User: The target is the H/ACA RNA-protein complex protein Gar1 from a Nitrososphaeria archaeon.

Target sequence: MHLTRVLKTISWTIFKNTKTILFYVAPKITVSRIGILWRIVNNNLVIKCEKVPKLGEIVYDMKLKEVGIVRNVFGPVSQPFIEVKPNTNVQYSLGEVFYIVERAGR

Starting nanobody, numbered sequentially along its chain: QVQLVESGGGSVQAGGSLRLSCAASGSLPSNTRMGWFRQAPGKEREGVAALHRSLRLMYYADSVKGRFTVSLDNAKNTVYLQMNSLKPEDTALYYCAALRSKSLLSFDEDDVDYWGQGTQVTVSA

Reply: Every structure described here, and every gain, loss or lack of change, is a computational estimate rather than a measurement.

User: What happens with lysine in place of the binder's Arg33, arginine in place of Lys102 and threonine in place of Ser106?

Reply: Arg33 in CDR1 has no lasting target contact. In CDR3, Lys102 shares a backbone hydrogen bond with target Glu66, and Ser106 grazes target Thr20. The mutant is a better predicted binder and becomes the reference. Arg102 keeps the bond, while Lys33 and Thr106 make no persistent contact, so the contacts leave the gain unexplained.

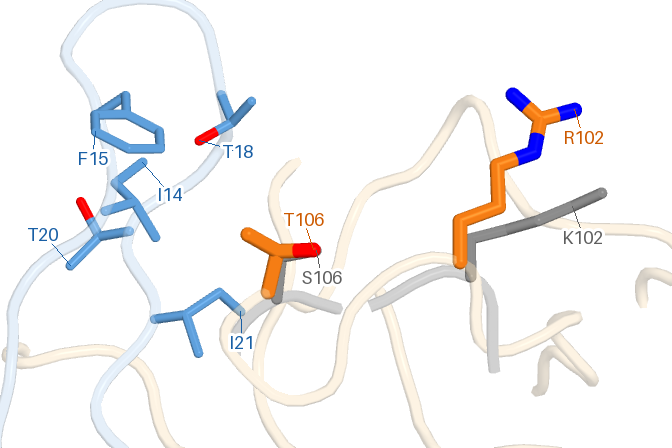
Arginine in place of Lys102 and threonine in place of Ser106, with old side chains gray, new ones orange and target residues, including Thr20 and Ile21, blue. Here and below, any dashes link polar atoms that lie close in one sampled model; the text goes by what most predictions agree on, which may be fewer bonds.

User: On that reference, what about arginine in place of Asn31, glutamine in place of Ser101 and histidine in place of Leu105?

Reply: Asn31 in CDR1 rests against target Ile58 and hydrogen-bonds to Glu66. In CDR3, Ser101 brushes that glutamate, and Leu105 meets target Val6 and Leu64. The modelled interface deteriorates sharply, leaving no reliable binding geometry. Losing Asn31's hydrogen bond or making position 105 more polar could be responsible.

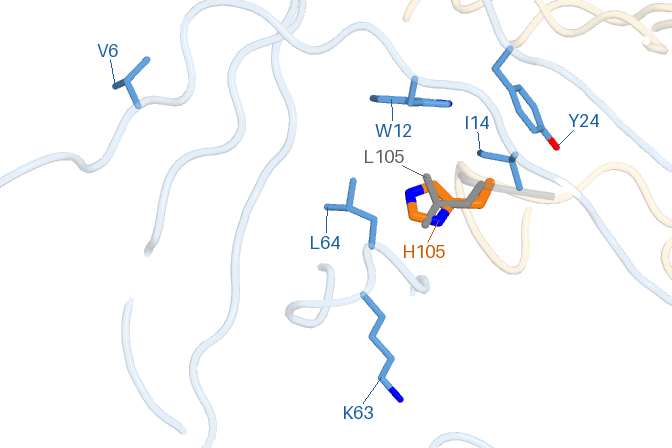
Histidine in place of Leu105, with target Val6, Tyr24 and Leu64.

User: And isoleucine in place of Leu57?

Reply: This CDR2 leucine lies against target Ala26 and Ile29. The edit brings a predicted gain and joins the reference. Ile57 keeps both contacts and adds target Leu3, suggesting that a side chain branched nearer the backbone fits this hydrophobic patch better.

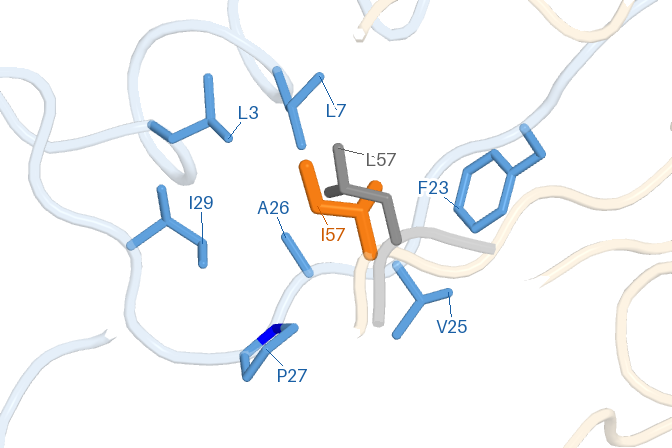
Isoleucine in place of Leu57, with target Leu3, Ala26 and Ile29.

User: What about phenylalanine in place of Ile57, with valine in place of both Leu104 and Thr106?

Reply: Ile57 occupies the patch just described. Leu104 in CDR3 nestles among target Tyr60, Leu64 and Val101, bonding backbone to backbone with Leu64, while Thr106 skims target Leu22 and Tyr24. The calculation strongly disfavors the mutant and cannot place it with confidence. Phenylalanine may be too bulky, or Val104 too short to fill the leucine's space.

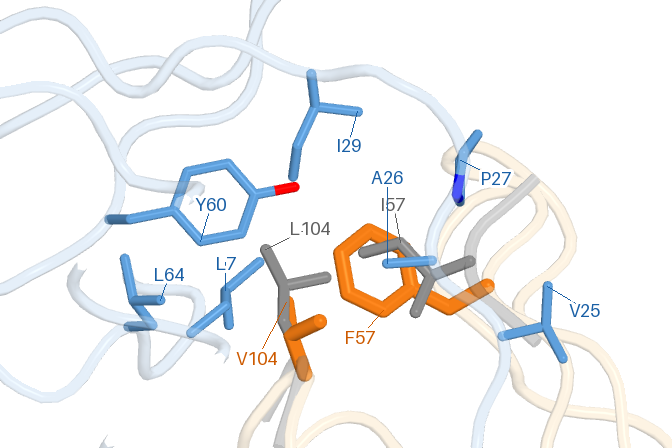
Phenylalanine in place of Ile57 and valine in place of Leu104, with target Ile29, Tyr60 and Leu64.

User: Suppose we put leucine in place of Asn31, glycine in place of Leu55 and aspartate in place of Ile57?

Reply: Asn31 engages target Ile58 and Glu66, Leu55 in CDR2 covers target Ile29 and Val101, and Ile57 meets target Leu3, Ala26 and Ile29. The predicted loss is large, and no dependable arrangement emerges. The edits remove a hydrogen-bonding group, strip away a hydrophobic side chain and put charge on a nonpolar patch, any of which could hurt.

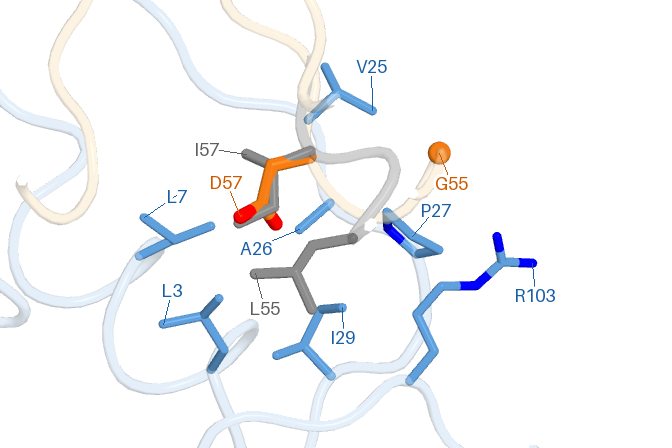
Aspartate in place of Ile57 and glycine in place of Leu55, laid onto the reference pose, with target Leu3, Ala26 and Ile29.

User: How about glycine in place of Leu55, valine in place of Ser103 and threonine in place of Leu104?

Reply: Leu55 touches target Ile29 and Val101, Ser103 in CDR3 leans on target Lys65, and Leu104 contacts target Tyr60, Leu64 and Val101. This is a far poorer predicted binder, with no trustworthy placement. Both leucines cover Val101, so shrinking them together probably sacrifices much hydrophobic packing.

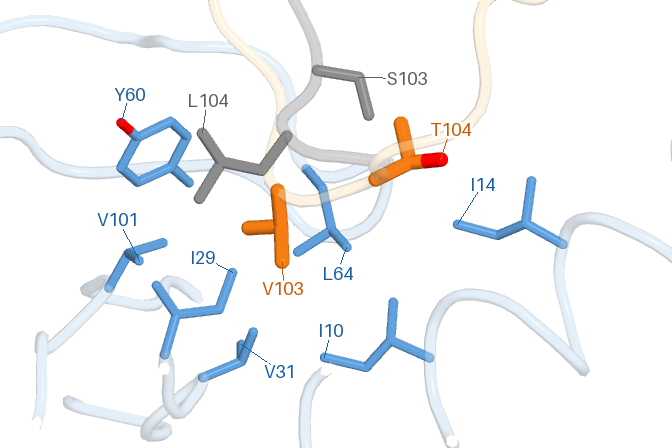
Threonine in place of Leu104 and valine in place of Ser103, with target Tyr60, Leu64 and Val101.

User: What comes of phenylalanine in place of Ile57, asparagine in place of Tyr59 and tyrosine in place of Phe107?

Reply: Ile57 sits on the patch around target Ile29, Tyr59 in CDR2 lies against target Tyr24, and Phe107 in CDR3 meets target Leu22. The modelled interface deteriorates greatly, and the binder's position becomes uncertain. Each edit alters the shape or polarity of a packing residue, so none can be singled out.

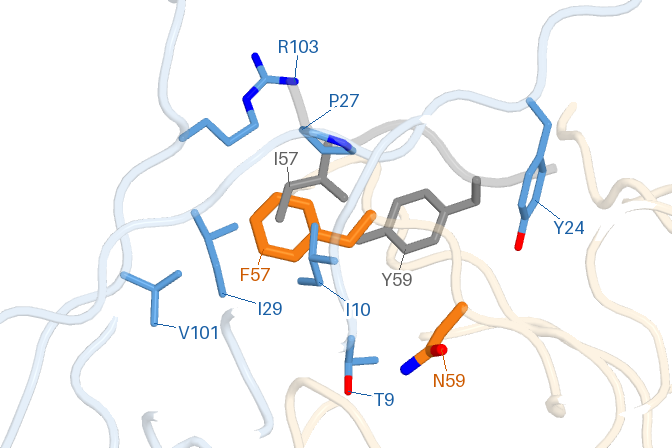
Phenylalanine in place of Ile57 and asparagine in place of Tyr59, with target Tyr24, Pro27 and Ile29.

User: And asparagine in place of Tyr59 by itself?

Reply: Tyr59's partner is target Tyr24. The edit alone causes a large predicted loss. Asn59 instead touches target Ile21 and hydrogen-bonds to the backbone of Leu22. With the rest of this loop unchanged, those contacts apparently do not compensate for the aromatic packing.

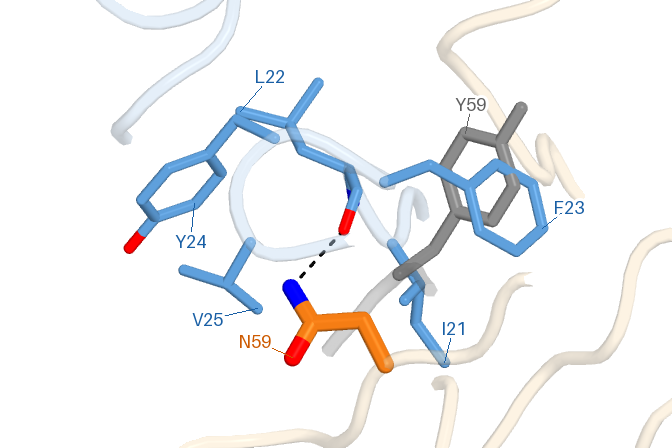
Asparagine in place of Tyr59, with target Ile21, Leu22 and Tyr24.

User: What about valine in place of Ser103, methionine in place of Leu104 and asparagine in place of Leu105?

Reply: Ser103 contacts target Lys65, and Leu104 sits among target Tyr60, Leu64 and Val101. In this reference, Leu105 touches target Ile10 and Leu64, and its backbone hydrogen-bonds to Tyr24. The mutant is heavily disfavored by the calculation, which finds no convincing way to seat it. Trading the leucines for a flexible chain and a polar amide may loosen the hydrophobic cluster around target Leu64.

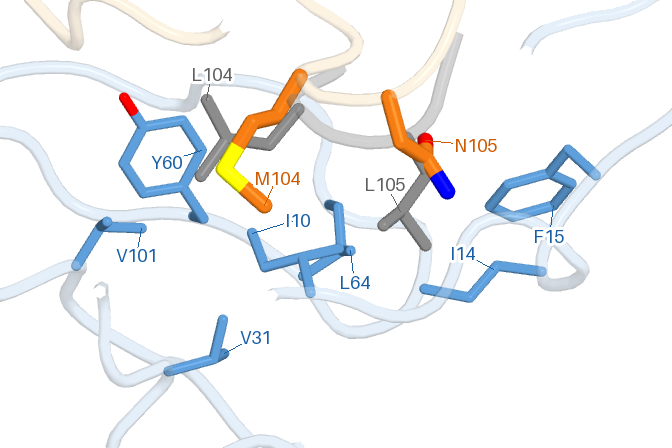
Asparagine in place of Leu105 and methionine in place of Leu104, with target Ile10, Tyr60 and Leu64.

User: What does glycine in place of both Arg56 and Arg102 do?

Reply: Arg56 in CDR2 presses against target Arg103, bringing like charges together, and Arg102 has the backbone bond to target Glu66. Predicted binding is essentially unchanged, so the reference stays. Gly56 only grazes target Ala26, Pro27 and Arg103, Gly102 keeps the bond, and binder Ser103 gains a hydrogen bond to the backbone of target Lys63. Lost packing may offset relieved repulsion at position 56, while the bond at 102 needs no side chain.

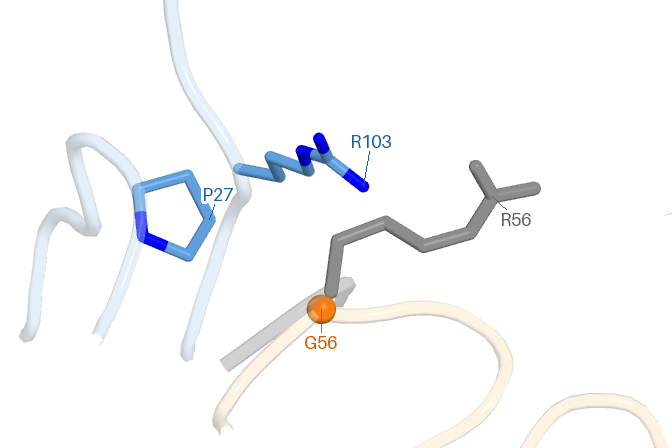
Glycine in place of Arg56, with target Pro27 and Arg103.

User: And tyrosine in place of Leu55, with isoleucine in place of both Leu104 and Leu105?

Reply: Leu55 covers target Ile29 and Val101, while both CDR3 leucines contact target Leu64. The result is a much poorer predicted binder whose contacts cannot be assigned reliably. All the replacements can make hydrophobic contacts, which suggests that size or shape also matters at one or more of these positions.

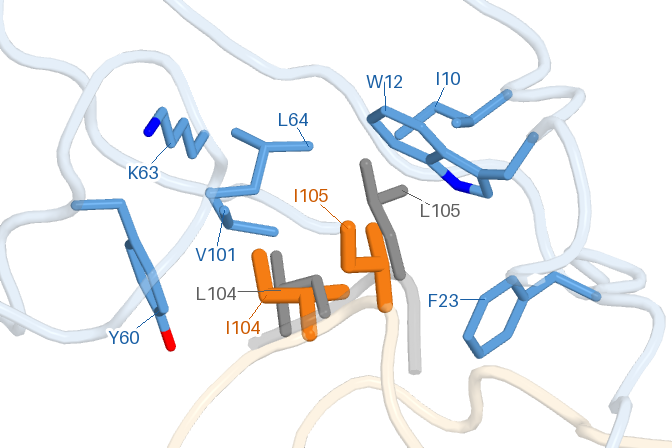
Isoleucine in place of Leu104 and Leu105, with target Tyr60, Leu64 and Val101.

User: What happens with proline in place of Met58 and asparagine in place of Tyr59?

Reply: Met58 in CDR2 shares a backbone hydrogen bond with target Val25, and Tyr59 rests on target Tyr24. The modelled interface improves greatly, making this mutant the reference. Neither new residue holds a steady target contact, and the binder shifts. Leu55's backbone gains a hydrogen bond to target Arg103, Arg56's charge is no longer close to that arginine's, and Ser103 loses its packing against target Lys65.

Since Asn59 alone is disfavored, proline makes the difference in this pair, perhaps by restricting the loop to a shape that seats differently. Its effect without Asn59 is unknown.

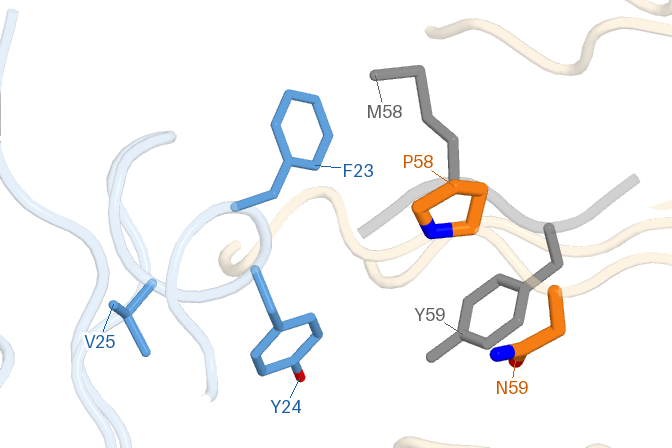
Proline in place of Met58 and asparagine in place of Tyr59, with target Phe23, Tyr24 and Val25.

User: From there, what about asparagine in place of Asp108?

Reply: Asp108 in CDR3 has no stable contact with the target. The edit gives a large predicted loss and leaves the binding mode unresolved. Target contacts do not explain this, though the charge might help organize the loop.

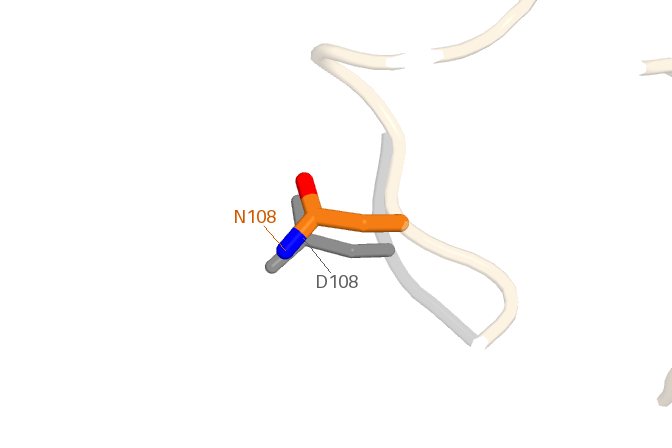
Asparagine in place of Asp108, laid onto the reference pose, with no target residue near enough to draw.

User: How about tryptophan in place of Leu55, phenylalanine in place of Arg100 and glutamate in place of Arg102?

Reply: Leu55 now touches target Ile29, Val101 and Glu102, besides bonding to Arg103. Arg100 in CDR3 forms a salt bridge with target Glu66, whose backbone pairs with that of binder Arg102. The calculation strongly disfavors the mutant and yields no credible complex. Tryptophan may crowd its site, while the other edits remove the salt bridge and put negative charge near Glu66.

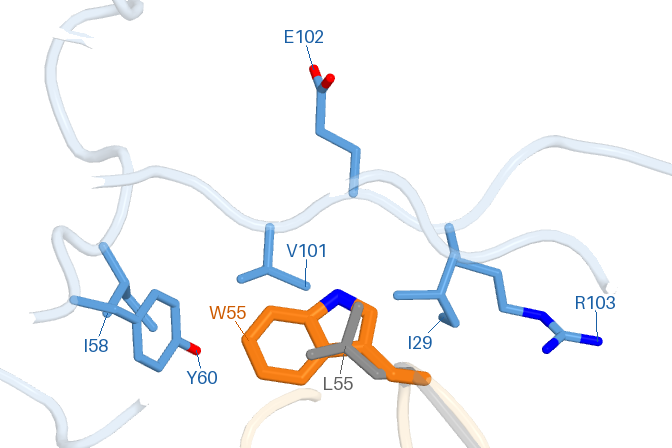
Tryptophan in place of Leu55, laid onto the reference pose, with target Ile29, Val101 and Glu102.

User: And leucine in place of Ile57, proline in place of Arg102 and aspartate in place of Ser103?

Reply: Ile57 contacts target Ile29, Arg102 makes its backbone bond with target Glu66, and Ser103 lightly brushes target Leu64 and Lys65. The modelled interface deteriorates severely, with no well-defined orientation. Unlike the glycine tolerated earlier, proline lacks a backbone NH and restricts the chain, so it may disrupt the pairing with Glu66. The other edits could also contribute.

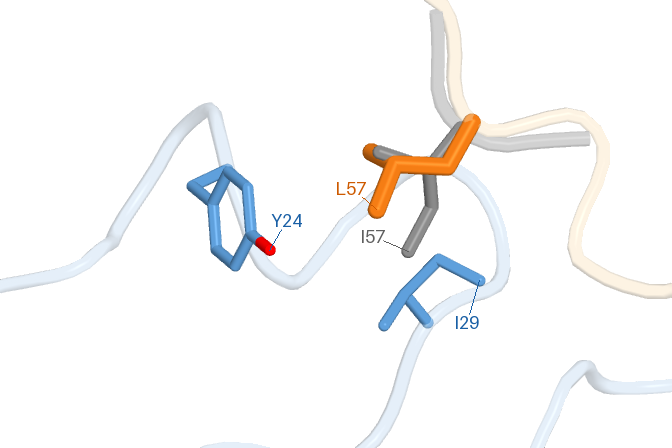
Leucine in place of Ile57, laid onto the reference pose, with target Tyr24 and Ile29.

User: What about isoleucine in place of Arg100?

Reply: Arg100 supplies the salt bridge to target Glu66. This mutant is a far poorer predicted binder and cannot be positioned reliably. Neither isoleucine nor the earlier phenylalanine can pair with a carboxylate, so the lost salt bridge is a likely cause.

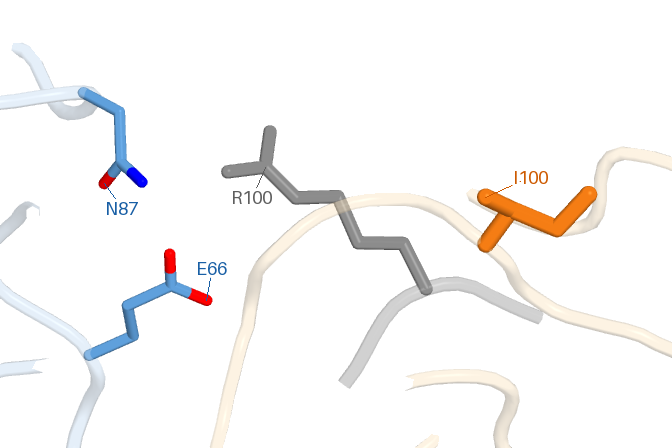
Isoleucine in place of Arg100, laid onto the reference pose, with target Glu66 and Asn87.

User: Which design is best overall, and what does this target want from a binder?

Reply: The best is the reference carrying Lys33, Ile57, Pro58, Asn59, Arg102 and Thr106. It is a far better predicted binder than the start, with a confidently modelled interface.

Its sequence: QVQLVESGGGSVQAGGSLRLSCAASGSLPSNTKMGWFRQAPGKEREGVAALHRSLRIPNYADSVKGRFTVSLDNAKNTVYLQMNSLKPEDTALYYCAALRSRSLLTFDEDDVDYWGQGTQVTVSA

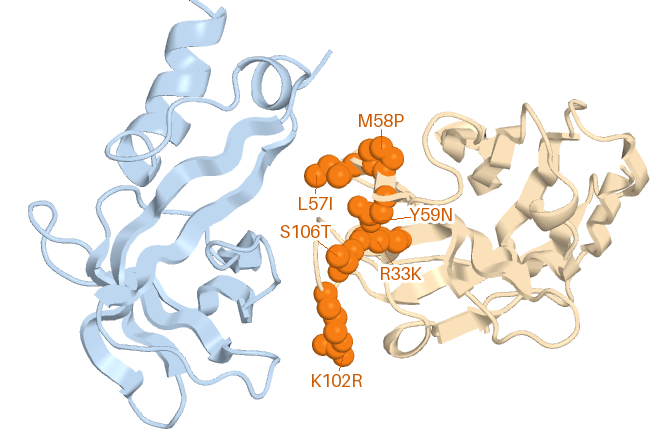
The whole final complex, with the target pale blue, the binder pale orange and side chains that differ from the start as orange spheres.

The predictions favor medium-sized aliphatic side chains on Gar1's hydrophobic surface: Leu55 and Ile57 against target Ile29, Leu104 among target Tyr60, Leu64 and Val101, and Leu105 against target Leu64. Around target Glu66, they favor a hydrogen-bonding asparagine at binder position 31, a positively charged arginine at 100 and a backbone free to pair at 102. The side chains at 56 and 102 appear dispensable, at least before the binder shifts. Asn59 is favored only alongside Pro58.

The predictions argue against removing the charge of Arg100 or Asp108. They also disfavor mutants that shrink, enlarge, reshape or add polarity to the leucines at 55, 104 and 105, or that put an aromatic or acidic residue at 57 or proline at 102, although that evidence comes only from combined edits.